The target is the F subunit of the vacuolar H+-transporting two-sector ATPase from Methanospirillum: MKVALLASRRMVMGFLLGGVHRGYVCEDAEASRAHLDACLKDSDIGIILVTRTVASMIPDRIHDVKSSSDLIPVISVIPDVPEPGPFCTG

The starting binder is an antibody Fv: VH: EVQLVESGGGLVQPGGSLRLSCAASGFTFDDYFIHWVRQAPGKGLEWVAVIIPDTGQTAYADSVKGRFTISADTSKNTAYLQMNSLRAEDTAVYYCARSSVELRYALDYWGQGTLVTVSS VL: DIQMTQSPSSLSASVGDRVTITCRASQDIDDYLAWYQQKPGKAPKLLIYSADTLQSGVPSRFSGSGSGTDFTLTISSLQPEDFATYYCQQSYSLPLTFGQGTKVEIK

The two are predicted to dock like this:
């Protein structure tokens, strides 16, 4: 079971350094919808992480997928990249 | 036209330091990973380091960790490799190369390379 | 670290021959496999990414196949300009790692 990330280019690039291999750069609604639909067809993907910004571009499609009776893949809407706190160690 | 041009190679004694530059043009610098890859004379390719220019996030091969620092100046579209505590086994041609998410992080463009020789 | 093992280390072939080079990863790397061509004194040139996708400007006689751990580069009809060393490389995880290279010599 694999994890896919639909996010901005910078967030995808950063997650790839952290080991998330299935990153999809979503810079507009057309790209976001195409990537989501491709991930839904990929039987290896069990979890699709979608940032709030990307979800806001395709809210109807996110709603349709979440309202289906399918068990896999799970779509989880996550925050965009959090800002570093004052106690973050580099 | 995509170009990467390395400079700063030369002859240096063991324990010395050298700074390589990689000047990039013809593409949106912040959208790509920038890597250093080296090749010892007559040998294969060894990955050295990577940077995300916009965020400054980096990673290093174990063989250079603590001695080499990759950095980038996005205003100049240039990446750097600061090499400290140089050893004879660091002797190589040093290439800079770019990669992208879209090409599964393959290194689609490479510079011409710059030779670093570490010898007493 | 993911080790990449190429076979053979070298080969000799005639113009027009079908040439096959193999690459094995020490663990599953999905399709995160690239092939490079390097001629003496030059930087490597990307031929194939995603295991089987031809880079723009690369002749169609080059093809790649495989997924997981076993990968193949094929030159369907070897040309004189194909004399070079070929490297596979995994981009699945850091550190990025290369095969040891396969030197192709034209008879």
């Amino acid at each position: 079971m694999k994890v896919a990330l639909l996010a901005s280019r910078r967030m995808v690039m950063g997650f790839l350094l952290g080991g998330v291999h299935r990153g999809y750069v979503c810079e507009d609604a057309e790209a976001s919808r195409a990537h989501l639909d491709a991930c839904l067809k990929d039987s290896d993907i069990g979890i699709i992480l979608v940032t709030r910004t990307v979800a806001s571009m395709i809210p109807d499609r996110i709603h349709d997928v979440k309202s289906s009776s399918d068990l896999i893949p799970v779509i989880s809407v996550i925050p965009d990249v959090p800002e570093p706190g004052p106690f973050c160690t580099g | 036209e995509v170009q990467l041009v390395e400079s700063g190679g030369g002859l240096v004694q063991p324990g010395g330091s050298l700074r390589l530059s990689c000047a990039a043009s013809g593409f949106t610098f912040d959208d790509y990973f920038i890597h250093w890859v080296r090749q010892a004379p007559g040998k294969g390719l060894e990955w050295v380091a990577v940077i995300i220019p916009d965020t400054g996030q980096t990673a290093y091969a174990d063989s250079v960790k603590g001695r080499f620092t990759i950095s980038a100046d996005t205003s100049k579209n240039t990446a750097y490799l600061q090499m400290n505590s140089l050893r004879a086994e660091d002797t190589a041609v040093y290439y800079c190369a770019r990669s992208s998410v879209e090409l599964r992080y393959a290194l689609d463009y490479w510079g011409q390379g710059t030779l670093v020789t570490v010898s007493s | 670290d993911i080790q990449m093992t190429q076979s053979p280390s070298s080969l000799s072939a005639s113009v027009g021959d079908r040439v096959t080079i193999t690459c094995r990863a020490s663990q599953d790397i999905d399709d995160y496999l690239a092939w490079y061509q390097q001629k003496p004194g030059k930087a490597p040139k990307l031929l194939i990414y995603s295991a089987d996708t031809l880079q723009s400007g690369v002749p169609s006689r080059f093809s790649g196949s495989g997924s997981g751990t076993d990968f193949t580069l094929t030159i369907s009809s070897l040309q004189p300009e194909d004399f070079a060393t070929y490297y596979c490389q995994q981009s699945y995880s850091l550190p990025l790692t290369f095969g040891q290279g396969t030197k192709v010599e034209i008879k």

The site centres on a helical stretch of the target, where basic R9 and R10 lead into hydrophobic V12, M13, L16 and L17. Beside it, target H21 and R22 lie in a loop that runs into the strand G23, Y24 and V25. The antibody's heavy chain covers most of the helix, while its light chain reaches L17, H21, R22 and K2. Numbering is sequential along each chain, not by an antibody scheme. All structures and binding effects here are computed; none is measured.

With heavy-chain D30V and light-chain L94T, the binder is predicted to grip the target better than the starting design. Heavy-chain position 30, in CDR-H1, only grazes target M13 with either side chain. In CDR-L3, the smaller, polar threonine gives up leucine's packing against target L17. Heavy-chain V101 gains contact with target M13, but heavy-chain D31 loses its salt bridge to target R9, and heavy-chain F33 leaves target L17. These contacts do not readily explain the gain. The variant becomes the current lead.

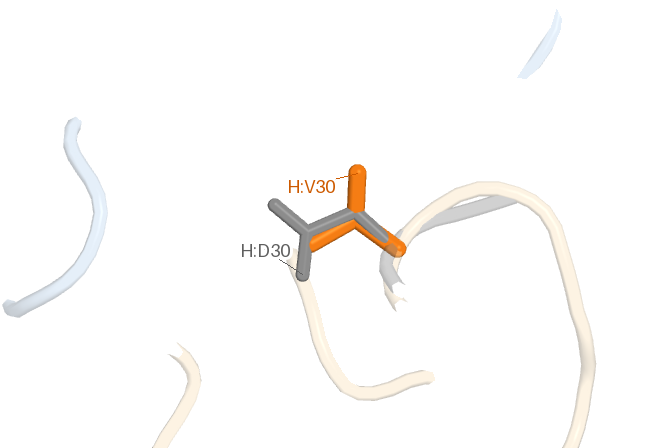
Heavy-chain D30V, with the old binder laid onto the new pose, the old side chain gray and the new one orange; target residues, blue in close-ups, are too distant to appear. In every panel, a dashed line is a polar contact in that particular model; some don't hold up in repeat predictions, and the text doesn't count them.

In the next round, heavy-chain F33W and T55D with light-chain Y32I render the modelled binder far less sticky than the current lead. Heavy-chain F33 normally rests on target M13 and L16, heavy-chain T55 skims target R10 and P84, and light-chain Y32 lies against target H21 and hydrogen-bonds to its backbone. Tryptophan may crowd the helix, and isoleucine has no hydroxyl to offer, but the variant cannot be placed reliably enough to tell. It is dropped.

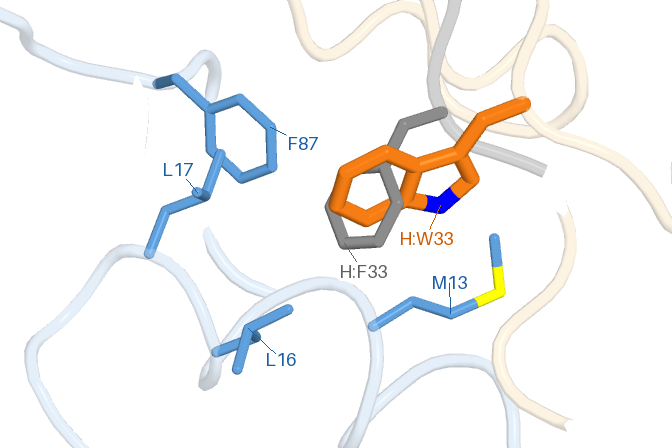
Heavy-chain F33W with target M13, L16, L17 and F87.

Next comes heavy-chain D54I with E102S, and predicted binding is far weaker than the current lead's. These acids, in CDR-H2 and CDR-H3, form salt bridges with target R10 and R9, respectively. No dependable complex emerges without them, plausibly because neither replacement balances an arginine's charge. Both acids stay.

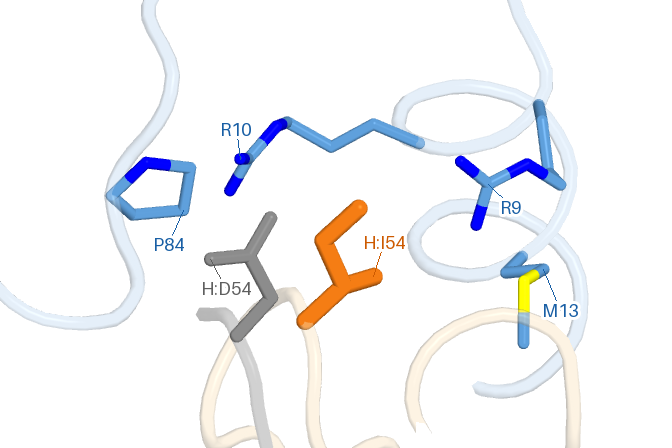
Heavy-chain D54I with target R9, R10, M13 and P84.

Introduced together, heavy-chain Y32L and I52L give a severely compromised predicted affinity. The tyrosine only brushes target M13, whereas the isoleucine, in CDR-H2, nestles against target M13 and L17. Leucine's different branching may fit there poorly, but the new binding geometry is uncertain and neither mutation is isolated. The current lead stands.

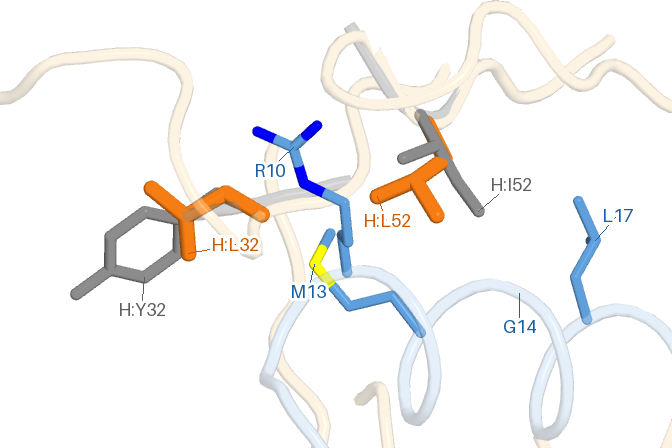
Heavy-chain I52L and Y32L, laid onto the earlier design's pose, with target R10, M13, G14 and L17.

By the prediction, heavy-chain V30I with E102Y is a large loss for binding. The valine is peripheral, near target M13, while the glutamate pairs with target R9. The variant has no trustworthy placement and is discarded. Losing that charge is again a suspect, though again alongside another mutation.

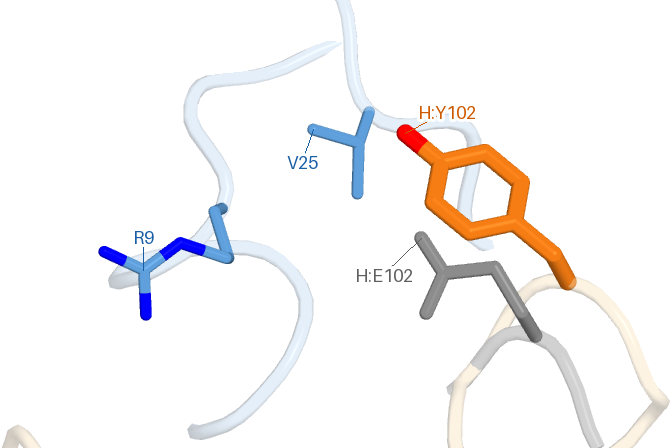
Heavy-chain E102Y with target R9 and V25.

When heavy-chain A59W is modelled, the complex is strongly destabilized. This CDR-H2 alanine scarcely reaches target L17. Tryptophan packs against that leucine, but heavy-chain I52 stops doing so, suggesting that the bulky ring displaces a more useful contact. Alanine is retained.

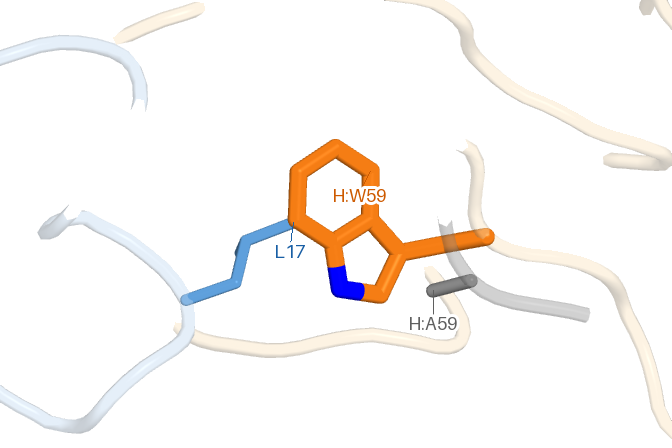
Heavy-chain A59W with target L17.

With heavy-chain D54S and T55K plus light-chain T94I, the binder is expected to grip worse. Serine reduces the salt bridge with target R10 to a glancing contact, and lysine brings a positive charge near that arginine. Light-chain I94 and heavy-chain Q57 gain packing on target L17, and heavy-chain V101 replaces heavy-chain Y105 against target L16. The added packing apparently cannot repay the poorer charge match, and the mutations are dropped.

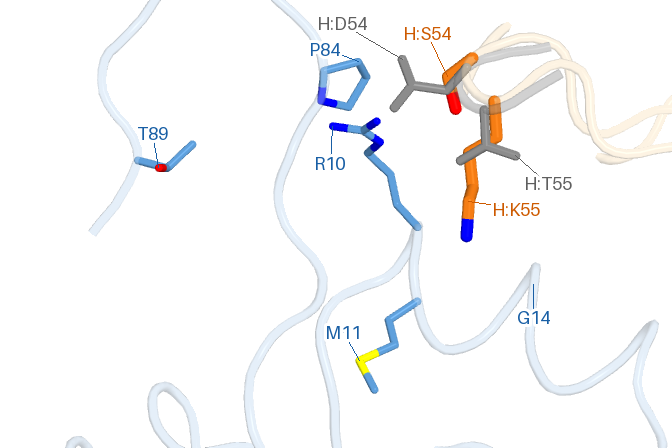
Heavy-chain D54S and T55K with target R10, M11, G14 and P84.

Heavy-chain T55F and V101Y with light-chain Y92L render the binder far less sticky in the prediction. Heavy-chain V101, in CDR-H3, sits against target V12 and M13, where tyrosine may be too large. Light-chain Y92 packs against target H21, and heavy-chain T55 lies at the edge near target R10. Without a reliable structure, the blame cannot be divided. The current lead is unchanged.

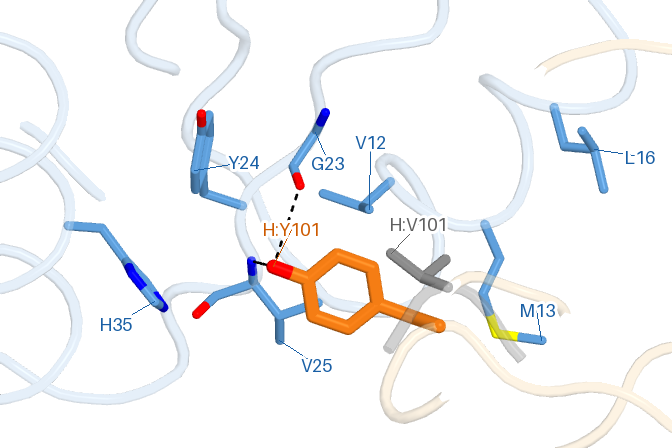
Heavy-chain V101Y with target V12, M13, L16 and V25.

The heavy-chain Y105M variant is assessed next, and its computed binding is stronger than the current lead's. Both side chains at this CDR-H3 position press against target L16, but the binder shifts and heavy-chain F33 regains target L17. Slim, flexible methionine may let the antibody settle more comfortably onto the helix. This variant becomes the current lead.

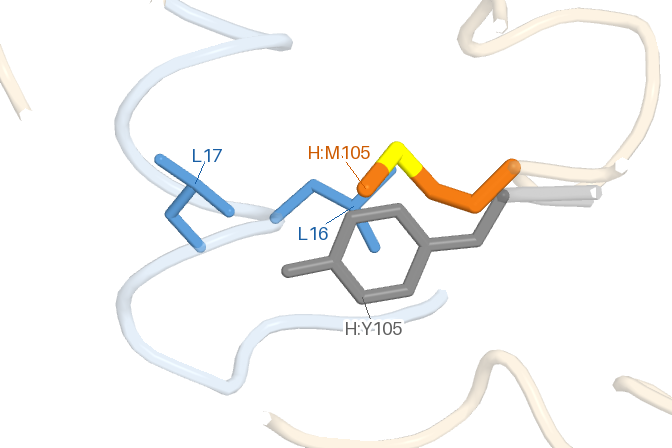
Heavy-chain Y105M with target L16 and L17.

Introduced into the binder, light-chain S91K leaves predicted affinity roughly conserved. Neither serine nor lysine at this CDR-L3 position makes lasting contact with the target. Heavy-chain F33 slips off target L17 at little apparent cost. The mutation is not carried forward.

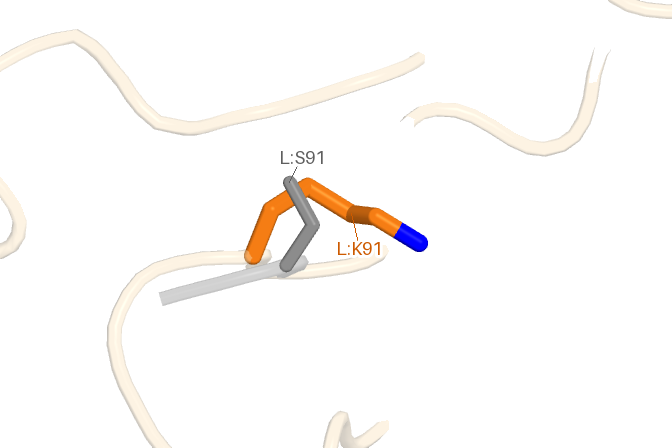
Light-chain S91K, with no target residue near enough to be drawn.

As computed, heavy-chain Y32S, V50L and Q57M together are a non-event for binding. Serine grazes target M13 just as tyrosine does. In CDR-H2, light contacts become fuller: leucine packs against target L17, and methionine against target G14, L17 and C88. Light-chain Y92 gains a hydrogen bond to target H21, but heavy-chain R104 approaches target R22, and repulsion may offset the gains. The current lead stays.

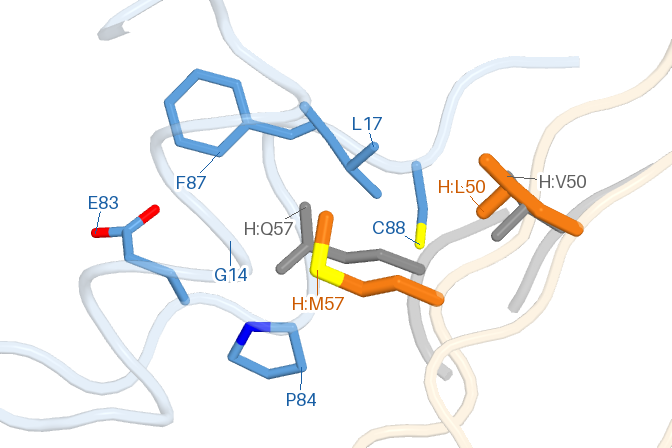
Heavy-chain Q57M and V50L with target residues including G14, L17 and C88.

When heavy-chain L107A is modelled with light-chain Y32G and L96H, the complex is stabilized. Heavy-chain position 107 and light-chain position 96 have no persistent target contact before or after. Glycine in CDR-L1 removes a ring that packs against target L16 and H21 and hydrogen-bonds to the H21 backbone. The binder shifts, losing the backbone hydrogen bond from light-chain Y92 to target H21 and the contact of heavy-chain F33 with target L17. In exchange, heavy-chain R104 lies against target H21 and hydrogen-bonds to target Y24 and the G23 backbone. Removing the ring may make room for this arrangement, though no mutation can be credited alone. All three enter the current lead.

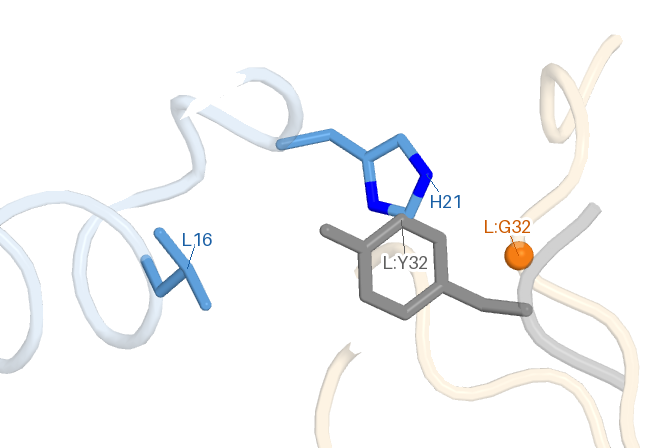
Light-chain Y32G with target L16 and H21.

With heavy-chain Y32I, the binder is predicted to grip worse. Either residue only skims target M13, so the effect is probably indirect. Heavy-chain D31 regains its salt bridge to target R9 and heavy-chain V50 packs against target L17, but heavy-chain R104 loses its hydrogen bond to target Y24, which may matter more. Tyrosine stays.

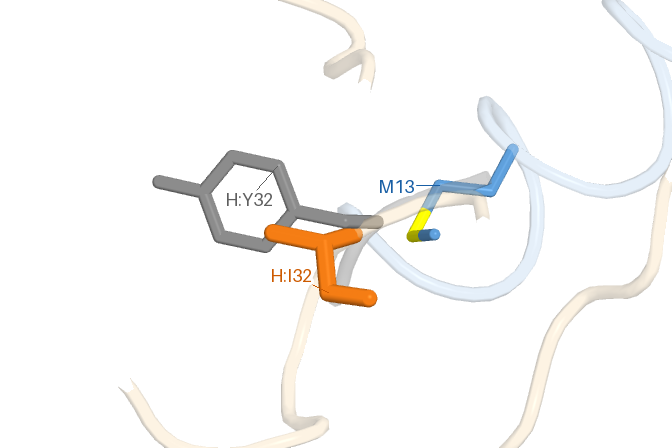
Heavy-chain Y32I with target M13.

Heavy-chain Y32G and R104G with light-chain D30N render the modelled binder far less sticky. Glycine at heavy-chain 104 abandons target H21, G23 and Y24, while the neutral asparagine gives up packing against target H21 and a salt bridge to target R22. Heavy-chain position 32 remains marginal. The lost loop and strand contacts are the likeliest cause, and new packing on target L17 does not compensate. The variant is discarded.

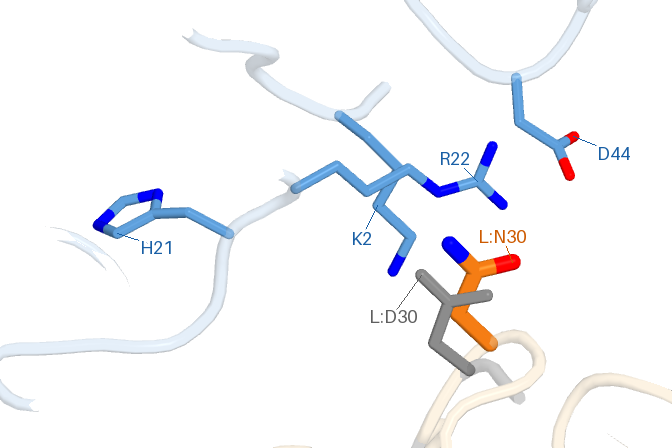
Light-chain D30N with target K2, H21, R22 and D44.

For the heavy-chain A59V variant, predicted binding is on par with the current lead's. Valine, like alanine, hardly reaches target L17 and seems small enough to avoid the disruption seen with tryptophan. Heavy-chain F33 gains target L16 and L17, while heavy-chain R104 loses its hydrogen bond to target G23 and nears the like-charged R22. The mutation is not kept.

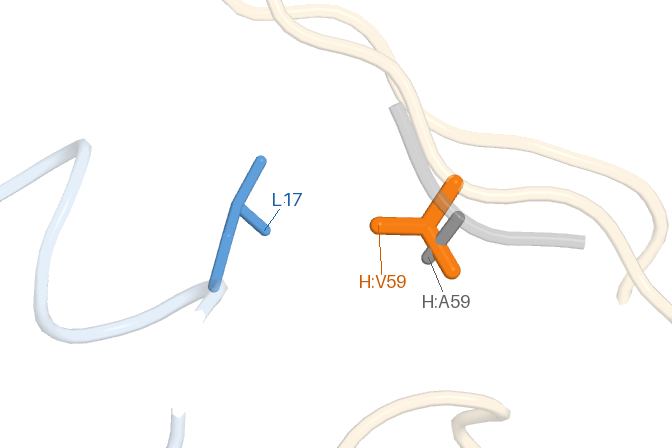
Heavy-chain A59V with target L17.

The best design overall carries heavy-chain D30V, Y105M and L107A and light-chain Y32G, L94T and L96H. It is predicted to bind far better than the starting design, through a confidently modelled interface. Its sequence is: VH: EVQLVESGGGLVQPGGSLRLSCAASGFTFVDYFIHWVRQAPGKGLEWVAVIIPDTGQTAYADSVKGRFTISADTSKNTAYLQMNSLRAEDTAVYYCARSSVELRMAADYWGQGTLVTVSS VL: DIQMTQSPSSLSASVGDRVTITCRASQDIDDGLAWYQQKPGKAPKLLIYSADTLQSGVPSRFSGSGSGTDFTLTISSLQPEDFATYYCQQSYSTPHTFGQGTKVEIK

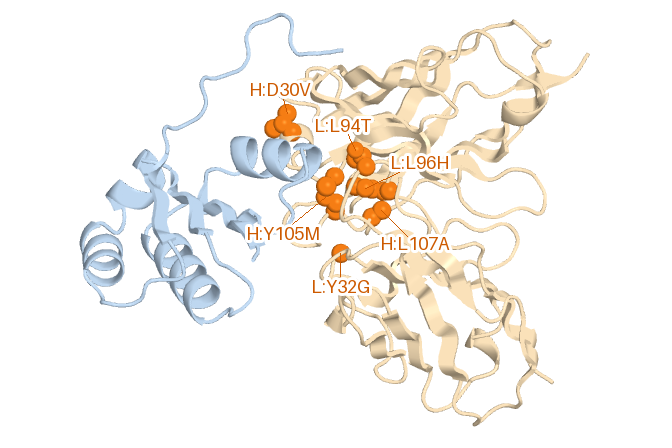
The final complex, with the target pale blue, the binder pale orange and side chains that differ from the start as orange spheres.

Against this target, the predictions favor a hydrophobic centre flanked by complementary charges. Heavy-chain F33, I52, V101 and M105 cover target V12, M13, L16, L17 and V25, and methionine over tyrosine at 105 is the only gain traced to a single mutation. Acids suit the target's arginines: heavy-chain E102 for R9, heavy-chain D54 for R10 and light-chain D30 for R22, although the evidence comes from combined mutations. Around target H21 and Y24, the favored arrangement has a long hydrogen-bond donor in heavy-chain R104, an aromatic ring in light-chain Y92, a hydrogen-bonding light-chain D31 and, possibly, the space left by light-chain G32. The predictions discourage removing those charges or putting a bulky ring at heavy-chain 59, and extra packing on target L17 is by itself no sign of a better design.